# Editing a nanobody against HemK methyltransferase family member 1

Target sequence: MSGSRAGCCFSGLVGGSGSAPPPRQELVEWVLEEVAPRPHAVGAQGGPLILEVGCGSGAISLSLLSQLPQSRVIAVDKGEASICLTRENAQRLRLQDRIWIVPLDVTLEGSWAHLLSWGPMDLVVSNPPYVFHQDMEQLAPEILSYEDPAALDGGEKGMDIITHILALAPRLLKDSGSIFLEVDPRHPELVGGWLQSRPDLSLHLVAVRKDFCGRPRFLHIRRSGPQRGCPVHAWPGPQPARVPG

Starting nanobody (VHH): EVQLVESGGGLVQPGGSLRLSCAASGRTSSINFMGWYRQAPGKGRELVAGIFVRMGLPGYADSVKGRFTISRDNAKNTLYLQMNSLRPEDTAVYYCAFASSGEYGDFEDDIDYWGQGTLVTVSS

The two are predicted to dock like this:
Amino acid sequence: MSGSRAGCCFSGLVGGSGSAPPPRQELVEWVLEEVAPRPHAVGAQGGPLILEVGCGSGAISLSLLSQLPQSRVIAVDKGEASICLTRENAQRLRLQDRIWIVPLDVTLEGSWAHLLSWGPMDLVVSNPPYVFHQDMEQLAPEILSYEDPAALDGGEKGMDIITHILALAPRLLKDSGSIFLEVDPRHPELVGGWLQSRPDLSLHLVAVRKDFCGRPRFLHIRRSGPQRGCPVHAWPGPQPARVPG
Amino acid sequence: EVQLVESGGGLVQPGGSLRLSCAASGRTSSINFMGWYRQAPGKGRELVAGIFVRMGLPGYADSVKGRFTISRDNAKNTLYLQMNSLRPEDTAVYYCAFASSGEYGDFEDDIDYWGQGTLVTVSS
Repeated sequence: MSGSRAGCCFSGLVGGSGSAPPPRQELVEWVLEEVAPRPHAVGAQGGPLILEVGCGSGAISLSLLSQLPQSRVIAVDKGEASICLTRENAQRLRLQDRIWIVPLDVTLEGSWAHLLSWGPMDLVVSNPPYVFHQDMEQLAPEILSYEDPAALDGGEKGMDIITHILALAPRLLKDSGSIFLEVDPRHPELVGGWLQSRPDLSLHLVAVRKDFCGRPRFLHIRRSGPQRGCPVHAWPGPQPARVPG
Repeated sequence: EVQLVESGGGLVQPGGSLRLSCAASGRTSSINFMGWYRQAPGKGRELVAGIFVRMGLPGYADSVKGRFTISRDNAKNTLYLQMNSLRPEDTAVYYCAFASSGEYGDFEDDIDYWGQGTLVTVSS
């Protein structure tokens, strides 16, 4: 019974997890609810192209690949150990032909060049590390400690990764593409406010979900459909019957 | 060992089209990435378009999206780049590039095989 693998969402490595894996399983389930009932409804031939930022062990990516047989994943992480572990897990599960695993730090300027060439994506998924220094506390209810000055510095690490993803997502995502994030319970307000300060990104917070403990832990953000008068890419949203001339 | 030979370059007017071909010989069964790079005078090489063969995932530089299309003919072991709506800034030597791996962040360093290049000149 070795396994402290209980924290790993794809848990298929070792006889499955008997215990509910924590938030990563719920994130995967939400993505599946939004995509699986209509695997071809987005016009993709064969299923969604998914970017995972911060892939860790590959748990989210490999679970999505297993449950969406037509999906393809680009999985990025800056950690060499994470890249190696994800690669090993993909091979063990025989999913390696549908995942591209890329060492990449999304906070570095120019690093997104690799990702911009391979879009547009249907989805972006991430469970970014938060900068929860211990000043979040060990445990204080995160909302009750929202006076935390670190949350107001706007650039603390948890928000740094989130805002990098959101700032680049409009260039990575198809029109009406989605971003699913697992976050700290204080992030929904911060992200909502930040998105309001950046209307240029054409992103909006669609929904917030709670984990099974009742805490707001998951965000669904969508890129707006076609914008009238947008000089760059004012392509209307999907019109399945129309071939633009 | 794989050998790559490009063809199809030439002089073309802005707005015109060209189709580049890259004929591959040798054992290509281990190749996972196939792509086109270009190098304008005085510049470094840049990725123009690529495809991860096993995933079936094509990629394009922003500057060519919507104008260029990468494709393969497995029966002829040939990679193509269809270039439409050409612009003067597309002037460059275009190189075919194959790699067994694509998991590194800098694809150029991961390329195992390069062609000799074919010149494309777009001039009004």

The site on this mammalian target spans strand residues, including L49, R72, I74 and W100, the loop residues D97 and R98, and a helical stretch from H114 to W118. Every structure and outcome here is computed, and none comes from a binding measurement.

Numbering is sequential along each chain. All edits are in the nanobody, and each round is compared with the parent sequence, meaning the best design so far.

## Round 1

The edit is G to T at position 50, where the CDR2 glycine grazes target W118. Which way does affinity shift?

Result: Sharply downward, by prediction. No reliable binding pose emerges. A branched side chain may not fit so close to the tryptophan.

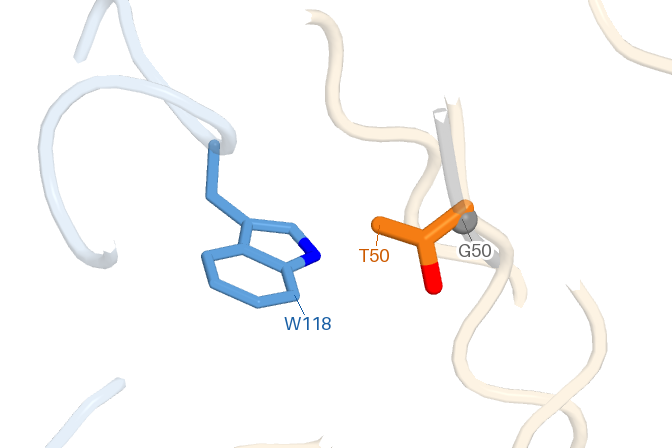
G to T at position 50 near target W118, with the old side chain gray, the new one orange and target residues blue. The close-ups each come from a single predicted structure, whose polar contacts are dashed; the text follows the consensus of the predictions, so the two can differ.

## Round 2

Two CDR3 edits come together: Y to R at position 104 and F to Y at position 107. Y104 brushes target P103, and F107 rests on target W118. What do they do to the strength of the complex?

Result: They are predicted to weaken it greatly, leaving its arrangement uncertain. The new charge or the new hydroxyl could be responsible.

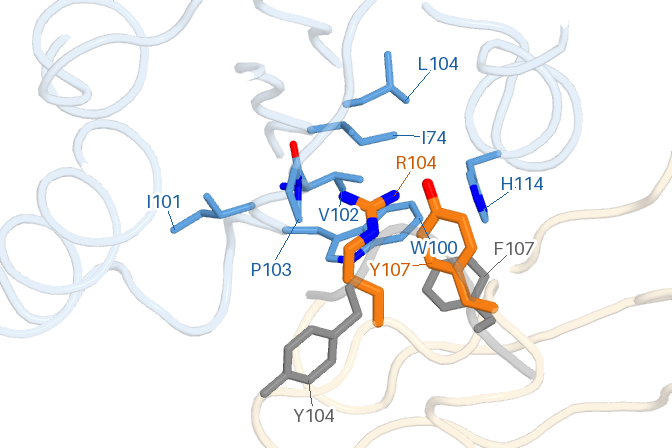
Y104 to R and F107 to Y, overlaid on the parent pose near target W100, P103 and H114.

## Round 3

The edit is G to M at position 59, a CDR2 residue lightly touching target S117 and W118. Does it favour or disfavour binding?

Result: It strongly disfavours predicted binding, and no dependable pose is found. Methionine may crowd the target helix or restrict a backbone that needs glycine.

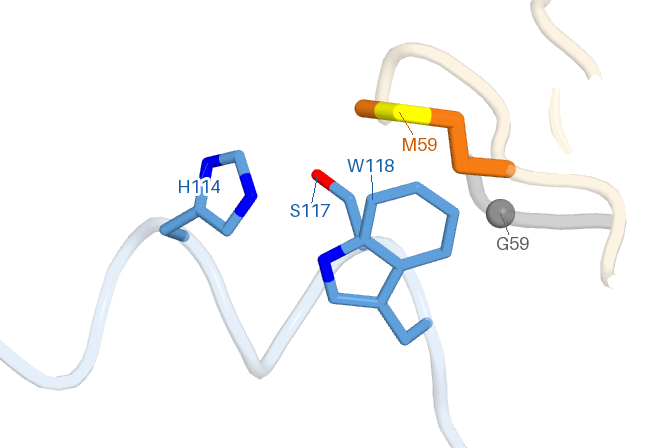
G to M at position 59, beside target H114, S117 and W118.

## Round 4

The edits, both in CDR2, are F to D at position 52 and L to N at position 57. F52 lies against target W100 and W118, and L57 against target L49, I74 and W118. How does this variant stack up against the parent sequence?

Result: Far behind on predicted binding, with no settled pose. Both edits put polar groups against a greasy surface, a likely cost that cannot be divided between them.

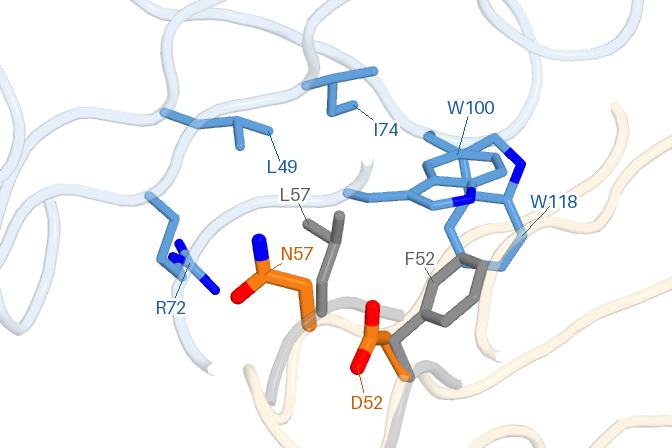
F52 to D and L57 to N, overlaid on the parent pose near target L49, I74, W100 and W118.

## Round 5

The edit is F to N at position 107, replacing the CDR3 ring that meets target W118. In which direction does affinity move?

Result: Predicted affinity drops steeply, and the pose is uncertain. A small amide probably cannot replace the ring's broad nonpolar contact.

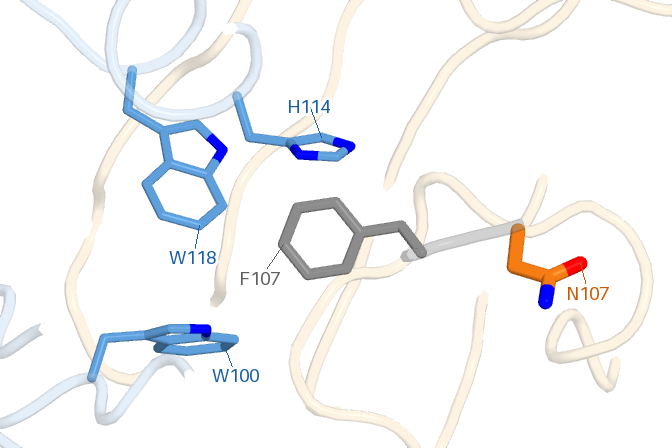
F to N at position 107, with target W100, H114 and W118.

## Round 6

The edit is L to Q at position 57, whose leucine nestles among target L49, I74 and W118. What happens to the strength of the complex?

Result: The modelled complex is much weaker and has no trustworthy pose. Burying an amide among these hydrophobic residues probably costs it hydrogen bonds to water.

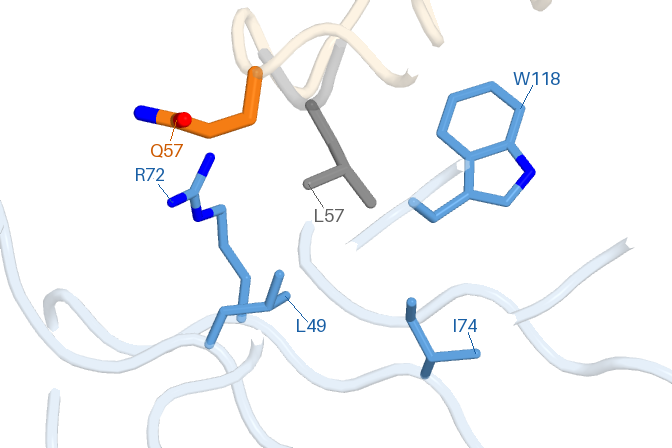
L to Q at position 57, overlaid on the parent pose near target L49, I74 and W118.

## Round 7

The edit is L to I at position 57, exchanging the leucine that contacts target L49, I74 and W118 for its isomer. Does this help or hinder binding?

Result: It is predicted to hinder binding severely, again without a reliable pose. Isoleucine is similarly greasy but branches nearer the backbone, so shape appears to matter too.

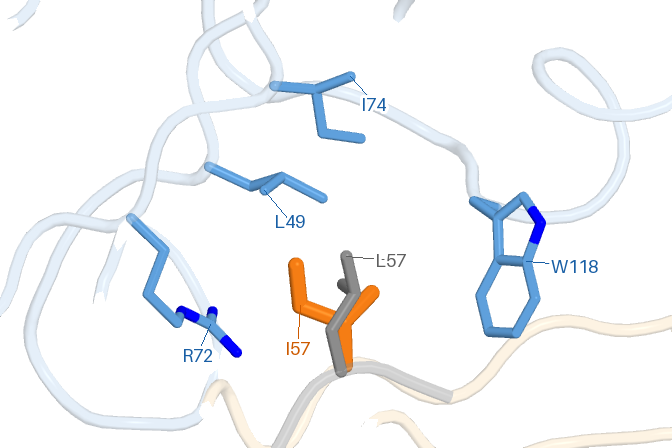
L to I at position 57, among target L49, R72, I74 and W118.

## Round 8

The edits are M to I at position 55 and D to E at position 109. M55, in CDR2, lies along target R98, I99 and W100, while D109, in CDR3, makes no lasting target contact. Where does this variant stand against the parent sequence?

Result: Far behind in predicted binding, with an unresolved pose. Losing methionine's flexible reach is a plausible cause, though neither edit is tested alone.

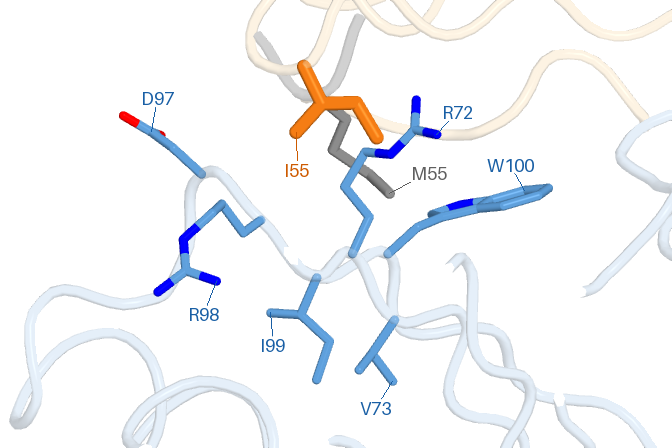
M to I at position 55, overlaid on the parent pose near target R98, I99 and W100.

## Round 9

The edit is P to V at position 58, where the CDR2 proline skims target S117 and W118. Which way does affinity go?

Result: Upward, by prediction, and this becomes the parent sequence. V58 makes the same light contacts, while nanobody F107 gains contact with target V102. Removing proline's constraint may let the loops settle differently.

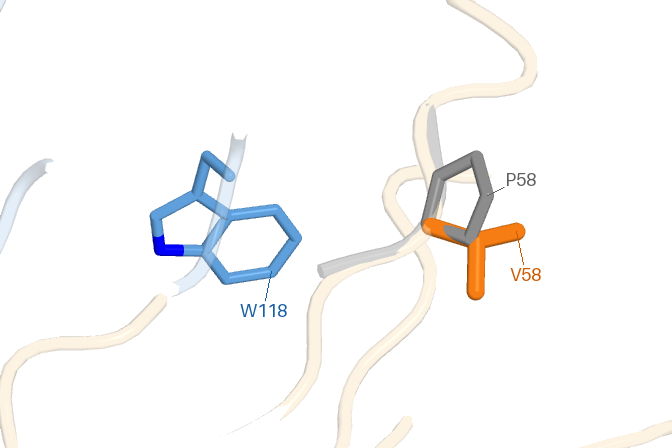
P to V at position 58, near target W118.

## Round 10

The CDR3 edits are D to L at position 106 and F to Y at position 107. D106 presses on target W100 and W118 and hydrogen-bonds to target H114 and W118. F107 now contacts target V102 and H114. What do the edits do to the complex?

Result: They weaken it in the prediction. L106 touches target W100 and H114 without the hydrogen bonds. Y107 meets target V102 and P103, hydrogen-bonding to the P103 backbone, but leaves H114. The added bulk may displace the loop, though neither edit can be singled out.

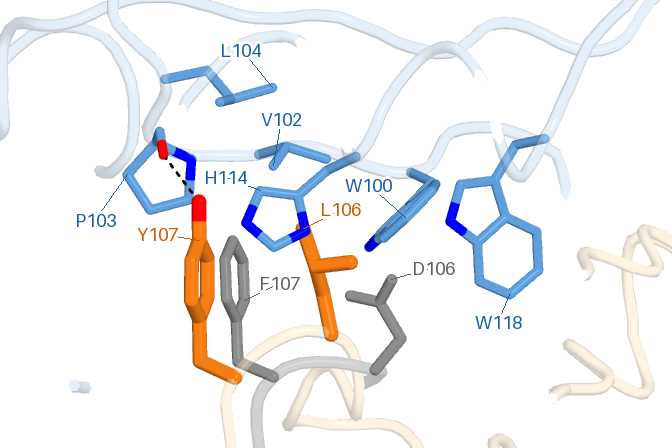
D106 to L and F107 to Y, with target W100, V102, P103, H114 and W118.

## Round 11

The edit is R to I at position 54. This CDR2 arginine lies against target D97 and forms a salt bridge with it. Is binding favoured or disfavoured?

Result: Predicted binding is disfavoured. I54 still touches D97 but cannot pair with its charge, which probably explains the loss.

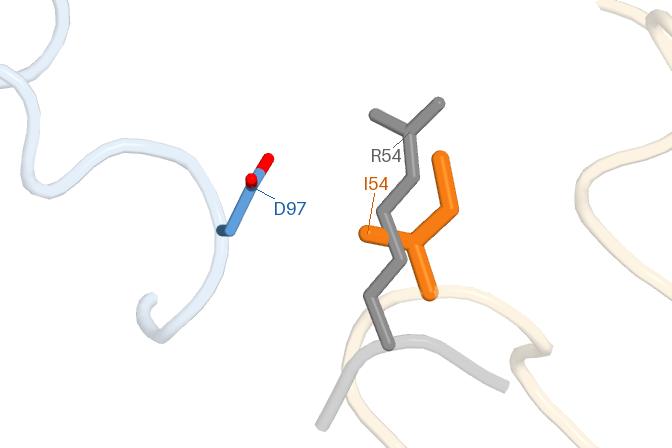
R to I at position 54, beside target D97.

## Round 12

The edits are F to L at position 52 and D to G at position 106. F52 sits against target W100 and W118. D106 touches both and hydrogen-bonds to target H114 and W118. How does the variant compare with the parent sequence?

Result: Ahead on predicted binding, so both edits carry forward. L52 keeps both tryptophan contacts, while G106 only grazes target W100 and H114. Smaller residues may ease the fit, though credit cannot be assigned. The aspartate's hydrogen bonds appear dispensable in this combination.

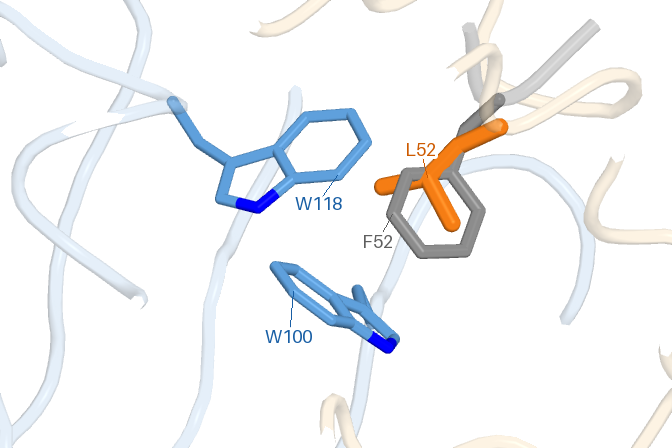
F to L at position 52, with target W100 and W118.

## Round 13

The edit is G to A at position 105, a CDR3 residue in slight contact with target W100, V102 and H114. How does affinity shift?

Result: Affinity is expected to rise, and the edit joins the parent sequence. A105 rests against target P103. Its methyl group likely adds a small nonpolar contact and may steady the loop.

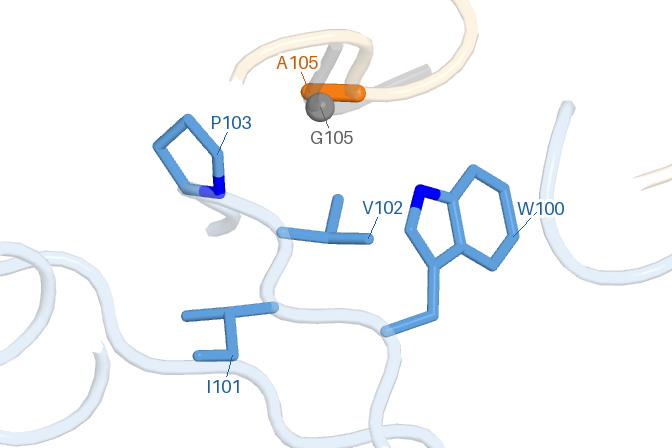
G to A at position 105, near target W100, V102 and P103.

## Round 14

The edit is L to N at position 52, where leucine contacts target W100 and W118. What is the effect on the strength of the complex?

Result: The computed complex is weaker. N52 reaches both tryptophans, but a polar amide probably suits their rings less well than a hydrocarbon of similar size.

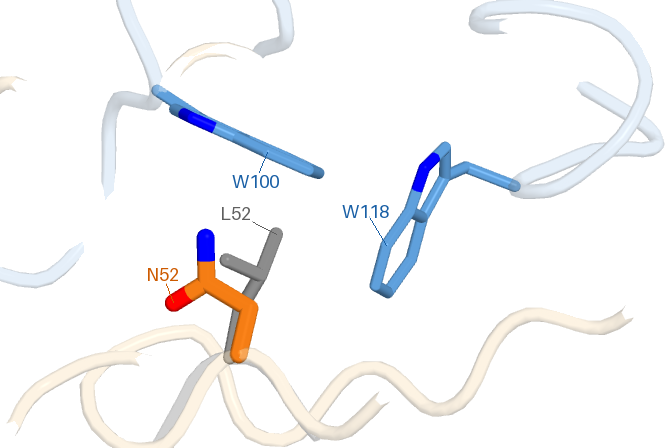
L to N at position 52, with target W100 and W118.

## Round 15

The edits are L to S at position 52 and Y to F at position 104. L52 touches target W100 and W118. Y104 now lies against target W100 and shares a backbone hydrogen bond with it. Do these edits favour binding?

Result: They heavily disfavour it in the prediction. S52 retains both contacts, but F104 scarcely reaches W100. Nanobody L47, R54 and A105 also lose, respectively, the target W118 contact, D97 salt bridge and P103 contact. Either edit, or both, may shift the whole interface.

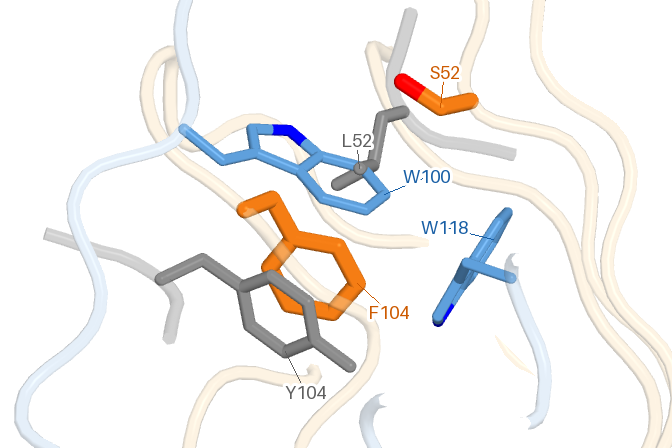
L52 to S and Y104 to F, with target W100 and W118.

## Round 16

The edit is L to T at position 57, whose leucine now contacts target L49 and W118. How does this variant measure up to the parent sequence?

Result: Far behind on predicted binding. T57 hydrogen-bonds to target R72 but gives up the nonpolar contacts, and nanobody G56 loses its backbone hydrogen bond to R72. Threonine is probably too short and polar for this spot.

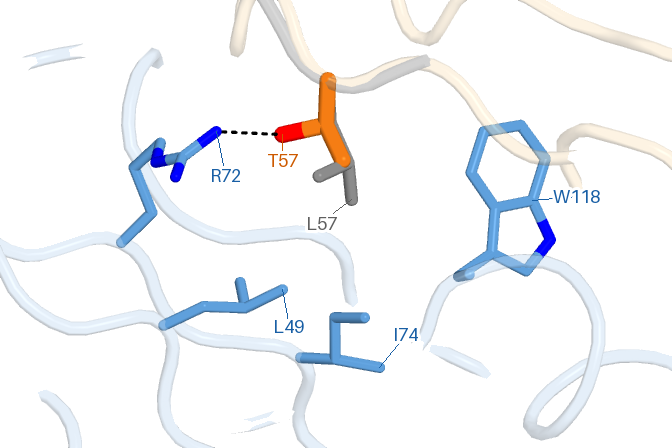
L to T at position 57, among target L49, R72, I74 and W118.

## What this target wants

The best design comes from round 13 and carries F to L at position 52, P to V at position 58, G to A at position 105 and D to G at position 106. Its modelled interface is confident, and its predicted binding far exceeds that of the starting nanobody.

Final sequence: EVQLVESGGGLVQPGGSLRLSCAASGRTSSINFMGWYRQAPGKGRELVAGILVRMGLVGYADSVKGRFTISRDNAKNTLYLQMNSLRPEDTAVYYCAFASSGEYAGFEDDIDYWGQGTLVTVSS

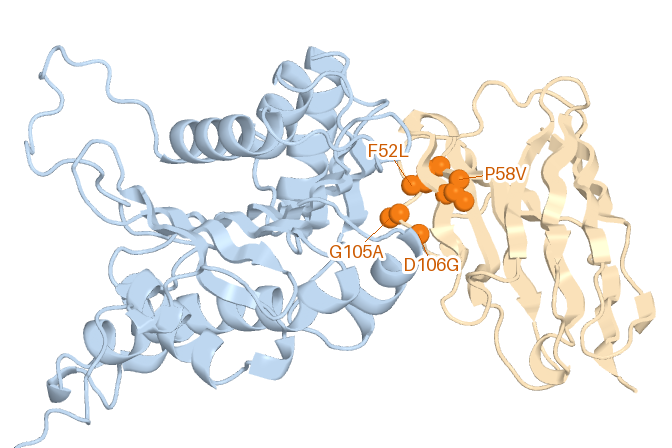
The final complex, with the target pale blue, the nanobody pale orange and side chains changed from the start as orange spheres.

The predictions favour nonpolar cover for target W100 and W118, supplied by nanobody F33, L47, L52, M55, L57 and Y104. Position 57 prefers leucine to every replacement tried, even isoleucine, and position 52 prefers leucine to asparagine. In CDR3, the favoured combination is a small alanine at 105 against target P103, glycine at 106 and phenylalanine at 107 against target H114. In CDR2, valine outperforms proline at 58.

Around this core, the predictions favour a positive R54 facing target D97. The best model also has hydrogen bonds involving backbone atoms, from nanobody M55 and G56 to target R72, Y60 to S117, K65 to L116 and Y104 to W100.

The predictions argue against threonine at 50, methionine at 59 and polar replacements at 52, 57 and 107, even when these bring a new hydrogen bond.